Client: The target is a GHMP kinase C-terminal domain-containing protein from Actinomycetota.

Target sequence: MEPLEQRPLDITLVVPPLVVSTPAVYRAWDELGGPRAHGPNDLEPAALLVQPLLARWRDRITEATGVAPTLAGSGAAWFLVGHHSLAAALPEATVVQTRTDRQQHAAGGR

Starting antibody Fv, numbered sequentially along each chain: VH: EVQLQQSGPELEKPGASVKISCKASGYTFNGFYMNWVKQSNGKSLEWIGNILPVIGEASYNQKFKGRATLTVDKSSSTAYMQLKSLTSEDSAVYYCARSNYGSLYLSYWGQGTTLTVSS VL: DIQMTQSPASLSASVGETVTITCRASKNIYTEVAWYQQKQGKSPQLLVYNAKKLAEGVPSRFSGSGSGTQFSLKINSLQPEDFGSYYCQHGLTFPPTFGGGTKLEIK

Computed backbone of the complex, before any changes:
Amino acid sequence: MEPLEQRPLDITLVVPPLVVSTPAVYRAWDELGGPRAHGPNDLEPAALLVQPLLARWRDRITEATGVAPTLAGSGAAWFLVGHHSLAAALPEATVVQTRTDRQQHAAGGR
Amino acid sequence: EVQLQQSGPELEKPGASVKISCKASGYTFNGFYMNWVKQSNGKSLEWIGNILPVIGEASYNQKFKGRATLTVDKSSSTAYMQLKSLTSEDSAVYYCARSNYGSLYLSYWGQGTTLTVSS
Amino acid sequence: DIQMTQSPASLSASVGETVTITCRASKNIYTEVAWYQQKQGKSPQLLVYNAKKLAEGVPSRFSGSGSGTQFSLKINSLQPEDFGSYYCQHGLTFPPTFGGGTKLEIK
């Protein structure tokens, strides 16, 4: 049996200056058909419905990087694998370049 | 074909309230924000607020918060705007307008409802 | 709130001319601009979104440009049906706000 090996992933978080109501996203998600066993972020369609400006930031990030970001949870953050230099292109967003921590991942989620 | 049909003209006195309707057809009413826009003196445009019919949640321009109330009736695909404590400055044309998914741009507009507030 | 300063306030032109209307935002709005046409007695209609994308059915003689804080709507070879009022609008954040309008009249 091979020992488990896990290395940190570099990520870039983009936090737009937006408010996203998590209760509203879940209400919209329920109304759109609710729980599904499919897809890595089933909340994205509901989040974009509730806060349409999330889609504009997704598109802007995609244009600046060539890579489509993933919605974190119910919003308002987008993330990309790797480190991307976006602060100059997106001055109104908070851009955080960080990495996953092996201990942080092993300790479980939130 | 998307159509937004608004209720007819309103004549009111200062201090009264008015409720304007916007009946939608040709699309899935629940899935798109309905916006309301004021046009003063045939020129100036101001966003009043919007409402997402699927959850009934509204947002307001601060200038109208407390005086404007946005509601929907999902069963009749109808949006409403109520404006209370009317003054002569509320005399204007009021439009309902639908955004497309994922944007704030107003792709479809009702025909407008003229409100006249006079003593 | 973001202010949209539109110029000119009015413009006279002849059929066949090319005109340009401008809009300035009080802060960086990237490409988050729409342009609307309002013919006399009618409701506004979307012409351009995302600064340069034409709405469905809009003739190619209309074009939008700009980014950041400076934006333009250009109308090539004016037709009789192009006379009316034009408005820019930002879509960056709430509340969306409009320019003061440009009335385009036949000379």

Consultant: The structures and binding outcomes are all predictions, with no measured affinities behind them.

Client: What does heavy-chain G102R do?

Consultant: Predicted affinity is essentially unchanged, so the starting design remains the current lead. This CDR-H3 glycine only grazes the target. Arginine reaches target Leu48 and Ala55, but sits near the like-charged Arg58, and heavy-chain Tyr101 loses its contacts. These effects may cancel.

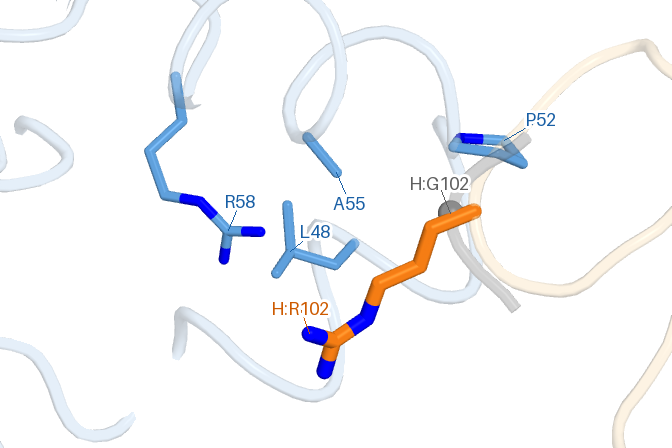
Heavy-chain G102R near target Leu48, Ala55 and Arg58, with the old side chain gray, the new orange and the target blue. The close-ups each come from a single predicted structure, whose polar contacts are dashed; the text goes by what most predictions agree on, which may be fewer bonds.

Client: And heavy-chain I55E + E57K with light-chain Y30D?

Consultant: Binding is predicted to weaken sharply. Heavy-chain Ile55 rests against target Ala24, Arg27 and Ala28, while light-chain Tyr30 lies against target Trp57, Arg60, Pro91 and Glu92. Charges probably suit these partly nonpolar surfaces poorly, but the variant cannot be placed reliably.

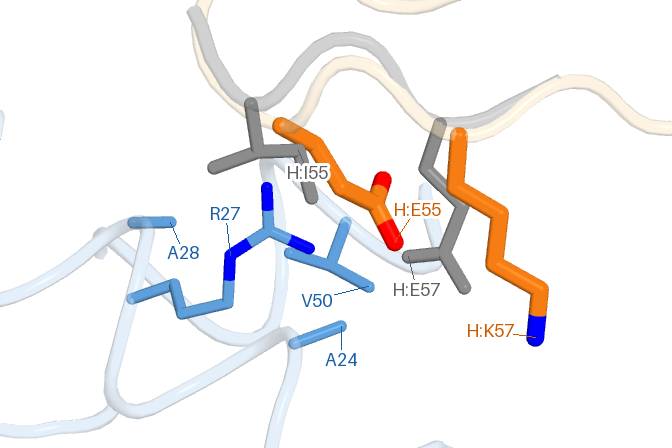
Heavy-chain I55E + E57K overlaid on the earlier pose, near target Ala24, Arg27 and Ala28.

Client: What about heavy-chain V54K + S103M with light-chain Y30H?

Consultant: This is predicted to bind far worse, again without a dependable structure. Lysine might seem a partner for target Glu31, which heavy-chain Val54 touches. However, light-chain Tyr30 also hydrogen-bonds to target Glu92, and the shorter histidine may not reach it.

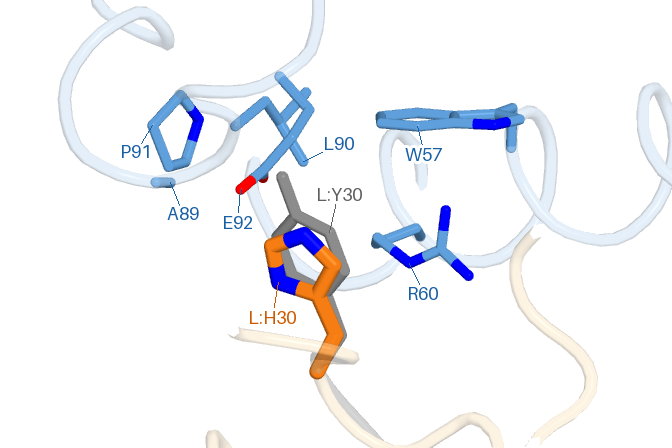
Light-chain Y30H overlaid on the earlier pose, near target Trp57, Pro91 and Glu92.

Client: Heavy-chain G102P with light-chain Y30I + F94H?

Consultant: A large predicted loss, with the binding arrangement unresolved. Proline constrains CDR-H3, isoleucine lacks tyrosine's ring and hydroxyl, and histidine is more polar than the phenylalanine touching target Leu53. Any could contribute.

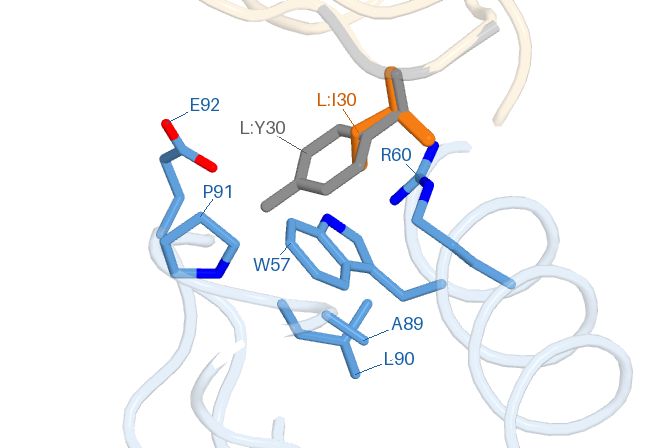
Light-chain Y30I overlaid on the earlier pose, near target Trp57, Arg60 and Glu92.

Client: How does light-chain Y30Q + E32G + G91D fare?

Consultant: Predicted affinity is lower. Of the tyrosine's partners, glutamine keeps only target Arg60. Glycine gives up light-chain Glu32's salt bridges to target Arg56 and Arg60. The new aspartate pairs with Arg56, apparently without making up the difference.

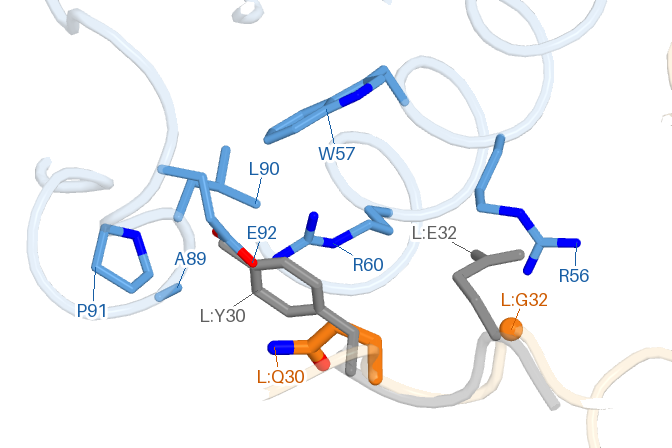
Light-chain Y30Q + E32G beside target Arg56, Trp57, Arg60 and Glu92.

Client: Light-chain N28S alone?

Consultant: Predicted binding holds about level. This CDR-L1 asparagine just brushes target Pro91 and Glu92, so there seems little to lose. Serine makes no lasting contact, while light-chain Lys27 gains a salt bridge to Glu92.

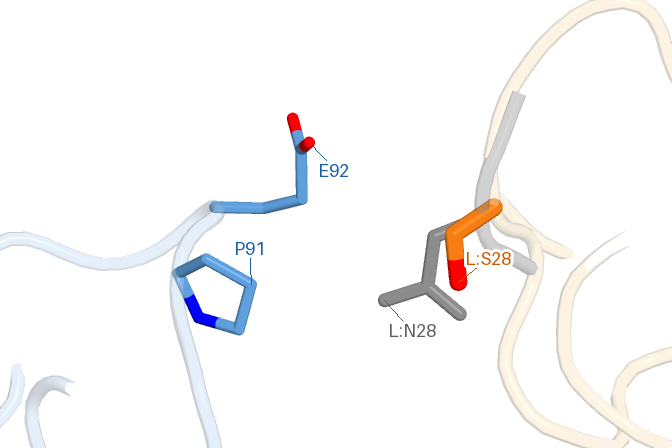
Light-chain N28S near target Pro91 and Glu92.

Client: What happens with heavy-chain Y101L?

Consultant: It is predicted to impair binding. Tyrosine hydrogen-bonds to the backbone of target Pro45 and leans on Leu48 and Leu49; leucine holds none of them. Those contacts also vanish with G102R at no predicted cost, so other losses may matter: heavy-chain Tyr33's packing against target Val50, and a hydrogen bond from light-chain Tyr30 to target Glu92.

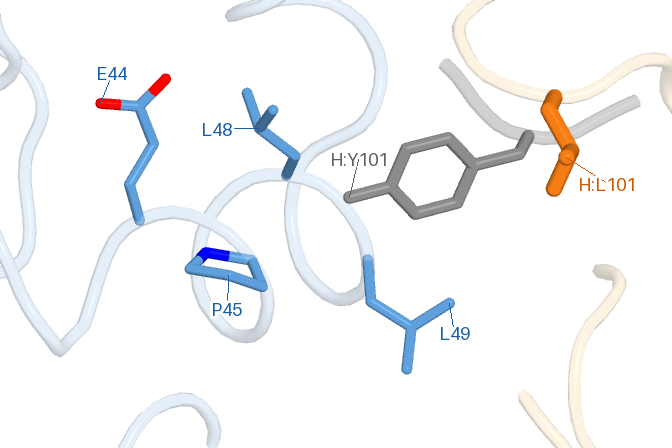
Heavy-chain Y101L near target Pro45, Leu48 and Leu49.

Client: Heavy-chain Y33L + I55P with light-chain N28S?

Consultant: Predicted affinity is much lower. Leucine keeps target Pro52 but loses the tyrosine's packing and hydrogen bond with Val50. Proline drops target Ala28 and the backbone hydrogen bond to Arg27. N28S is neutral alone, which points toward the heavy-chain substitutions without separating them.

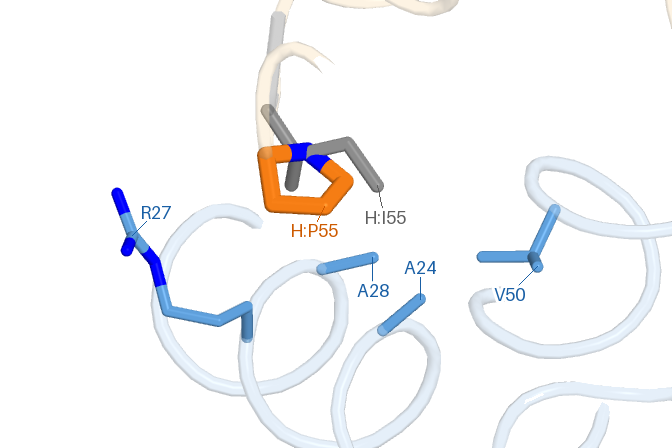
Heavy-chain I55P beside target Ala24, Arg27 and Ala28.

Client: And heavy-chain L104M with light-chain Y30W + E32Y?

Consultant: The trial is predicted to weaken binding greatly, and yields no trustworthy placement. Heavy-chain Leu104 ordinarily meets target Leu53. In CDR-L1, the larger rings may crowd each other, and removing the acid forfeits charge pairing with target Arg56 and Arg60.

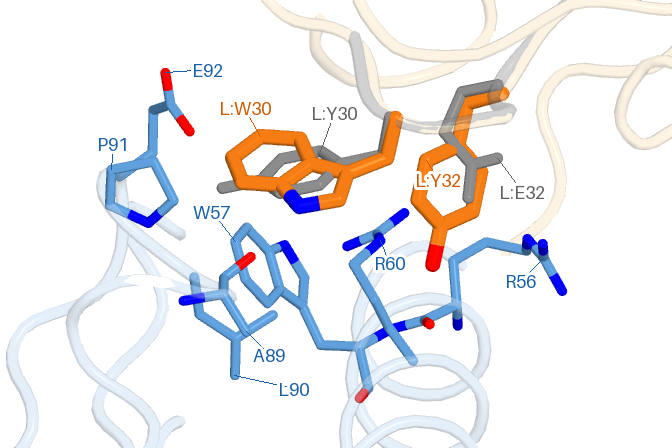
Light-chain Y30W + E32Y overlaid on the earlier pose, near target Arg56, Trp57 and Arg60.

Client: What of heavy-chain G102S + L104Y with light-chain N50P?

Consultant: That design is predicted to bind much worse. Serine only skims the target, and tyrosine keeps the leucine's contact with target Leu53. Proline loses the asparagine's hydrogen bond to target Arg56, and heavy-chain Tyr101 disengages. Losing support around Arg56 is a plausible contributor.

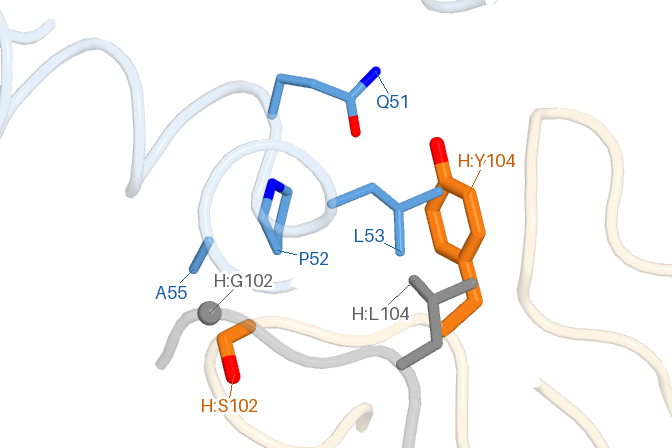
Heavy-chain L104Y + G102S near target Pro52, Leu53 and Ala55.

Client: How about heavy-chain I55L?

Consultant: A predicted loss. Leucine keeps target Arg27 and Ala28 but loses Ala24 and the backbone hydrogen bond to Arg27. Heavy-chain Tyr33 and Leu52 also stop pressing against target Val50. The two side chains are the same size, so isoleucine's branching probably fits this helical surface better.

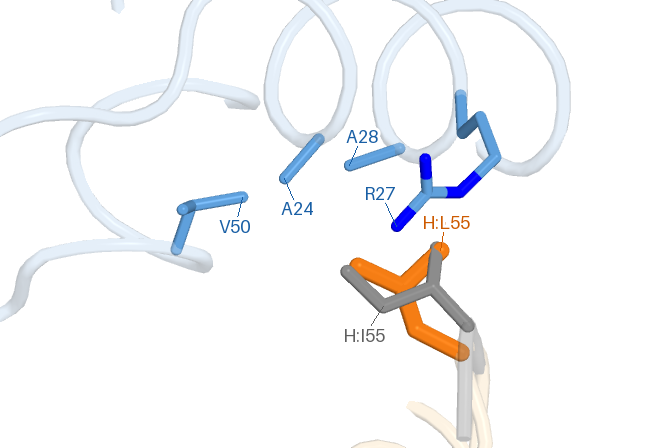
Heavy-chain I55L beside target Ala24, Arg27, Ala28 and Val50.

Client: Heavy-chain G31E + G102A with light-chain F94I?

Consultant: There is no clear change in predicted affinity. Glutamate gains contact with target Leu32, while alanine stays as peripheral as glycine. Isoleucine gives up target Leu53, and heavy-chain Tyr101 disengages again. Either these losses are cheap or the new contact offsets them.

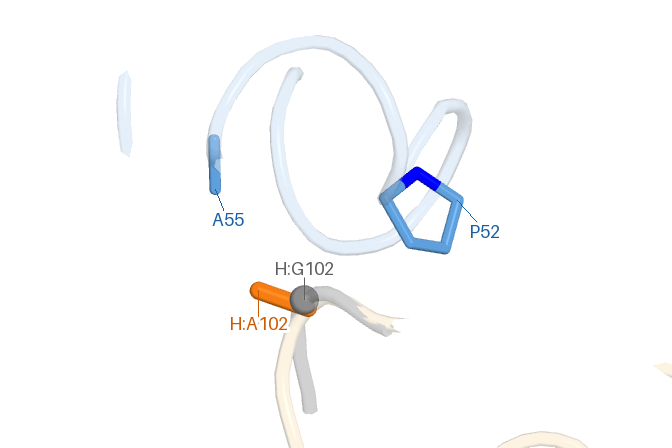
Heavy-chain G102A near target Pro52 and Ala55.

Client: What does heavy-chain Y33V do?

Consultant: It is predicted to improve binding, and becomes the current lead. This CDR-H1 tyrosine touches target Val50 and Pro52 and hydrogen-bonds to the Val50 backbone, whereas valine merely grazes Leu49. Elsewhere, heavy-chain Val54 gains target Leu32, and heavy-chain framework Lys74 forms a salt bridge with target Glu31. Valine may let the antibody settle differently, though its own contacts do not explain the gain.

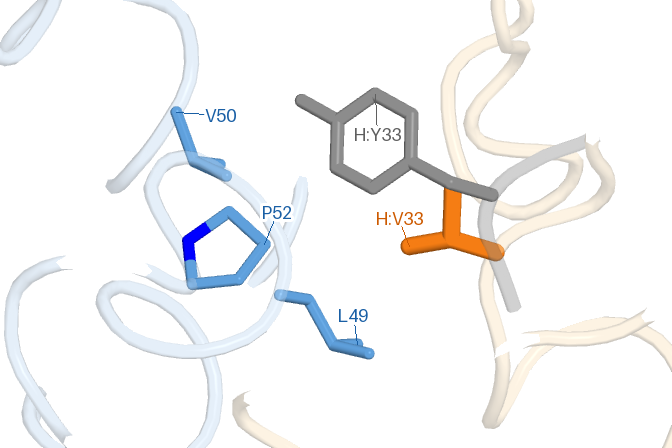
Heavy-chain Y33V near target Leu49, Val50 and Pro52.

Client: On that lead, heavy-chain V54L + Y101F + S103Y?

Consultant: Predicted affinity falls. Leucine touches target Ala28, Glu31 and Leu32, as valine does, and the new tyrosine reaches Arg56. Phenylalanine keeps target Leu48 and Leu49 but lacks the hydroxyl for Pro45. Light-chain Tyr30 also loses a hydrogen bond to target Glu92, as with Y101L, which may contribute.

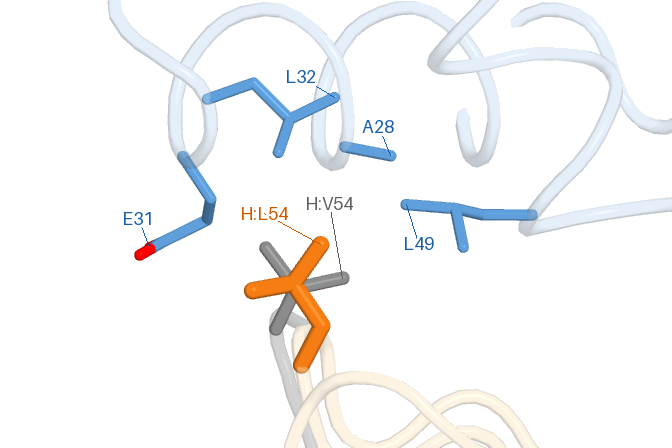
Heavy-chain V54L beside target Ala28, Glu31 and Leu32.

Client: And heavy-chain N30M + I55W with light-chain E32Q?

Consultant: These are predicted to impair binding severely, leaving the complex uncertain. The asparagine is marginal to the interface. Tryptophan may be too bulky against target Ala24 and Ala28, and neutral glutamine cannot keep the salt bridge to target Arg56.

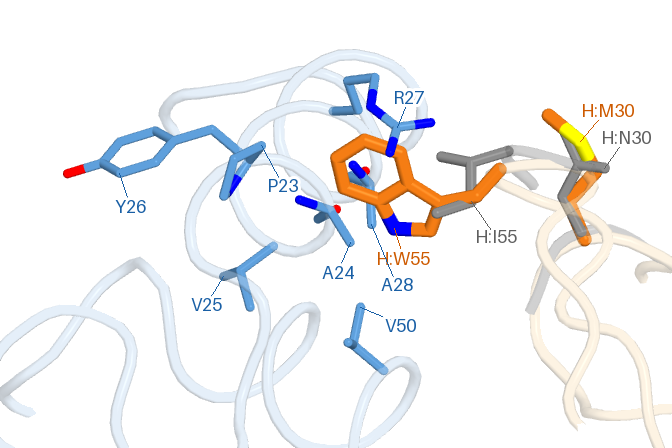
Heavy-chain I55W + N30M overlaid on the earlier pose, near target Ala24, Arg27 and Ala28.

Client: What about heavy-chain V54L + E57L with light-chain E32D?

Consultant: A predicted gain, so all three substitutions join Y33V in the current lead. Heavy-chain Leu54 keeps valine's partners. Heavy-chain Leu57 gives up a salt bridge to target Arg27 for light contact with Ala24 and Val50. Light-chain Asp32 pairs with both target Arg56 and Arg60, where glutamate in the preceding lead reaches only Arg56. That may help, but no trial isolates it.

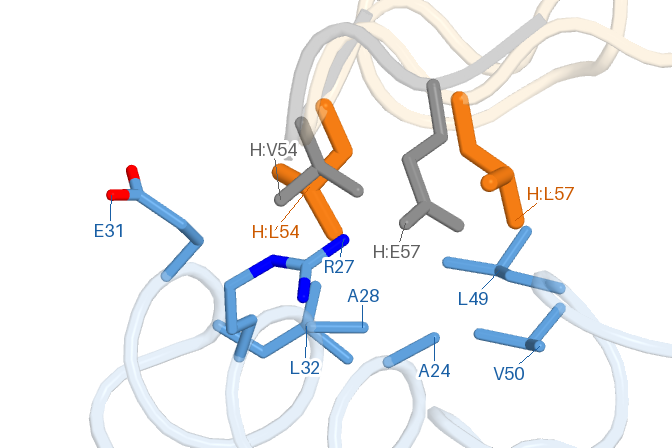
Heavy-chain V54L + E57L near target Ala24, Arg27, Ala28, Leu32 and Val50.

Client: From there, heavy-chain L57A + Y105F with light-chain D32G?

Consultant: Predicted affinity is far lower, and no reliable arrangement emerges. Both heavy-chain residues touch the target only lightly in the current lead, so the likeliest cause is losing the aspartate's salt bridges to target Arg56 and Arg60.

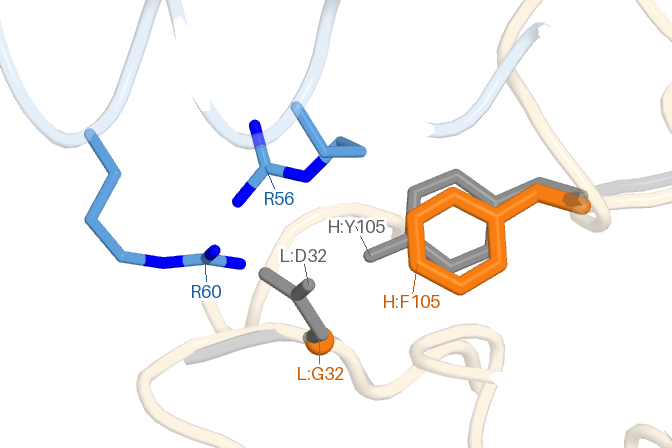
Light-chain D32G and heavy-chain Y105F overlaid on the earlier pose, near target Arg56 and Arg60.

Client: Which design comes out best?

Consultant: Heavy-chain Y33V + V54L + E57L with light-chain E32D. It is predicted to bind better than the start, with a confidently modelled interface.

Final sequence: VH: EVQLQQSGPELEKPGASVKISCKASGYTFNGFVMNWVKQSNGKSLEWIGNILPLIGLASYNQKFKGRATLTVDKSSSTAYMQLKSLTSEDSAVYYCARSNYGSLYLSYWGQGTTLTVSS VL: DIQMTQSPASLSASVGETVTITCRASKNIYTDVAWYQQKQGKSPQLLVYNAKKLAEGVPSRFSGSGSGTQFSLKINSLQPEDFGSYYCQHGLTFPPTFGGGTKLEIK

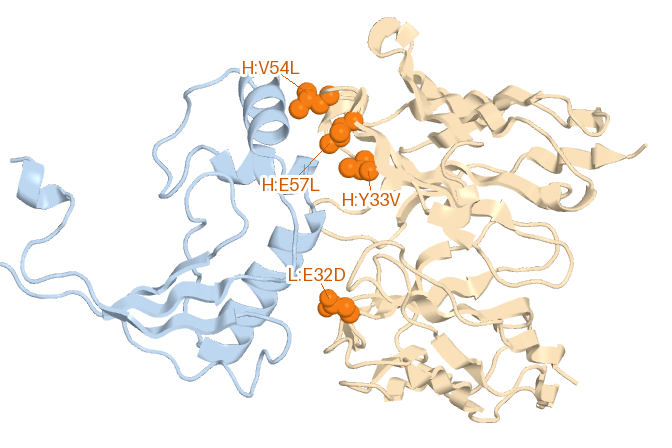
The final complex, with the target pale blue, the antibody pale orange and the substituted side chains as orange spheres.

Client: So what does this target want from a binder?

Consultant: The predictions favor an acid at light-chain 32 facing target Arg56 and Arg60, with light-chain Asn50 also bonding to Arg56. They favor tyrosine at light-chain 30, spanning target Trp57 and the loop around Pro91 and Glu92. Every trial removing that acid or tyrosine shows a predicted loss, though always alongside other substitutions.

On the heavy chain, they favor aliphatic side chains: Leu52 against target Leu49 and Val50, valine or leucine at 54 against target Ala28 and Leu32, and specifically isoleucine at 55. Heavy-chain Lys74 pairs with target Glu31, while heavy-chain Leu104 and light-chain Phe94 cover target Leu53. Valine is preferred to tyrosine at heavy-chain 33, but tyrosine is best kept at heavy-chain 101.

Avoid neutralizing light-chain 32 or reshaping heavy-chain 55, and be wary of proline in the contacting loops, which appears only in designs predicted to bind far worse.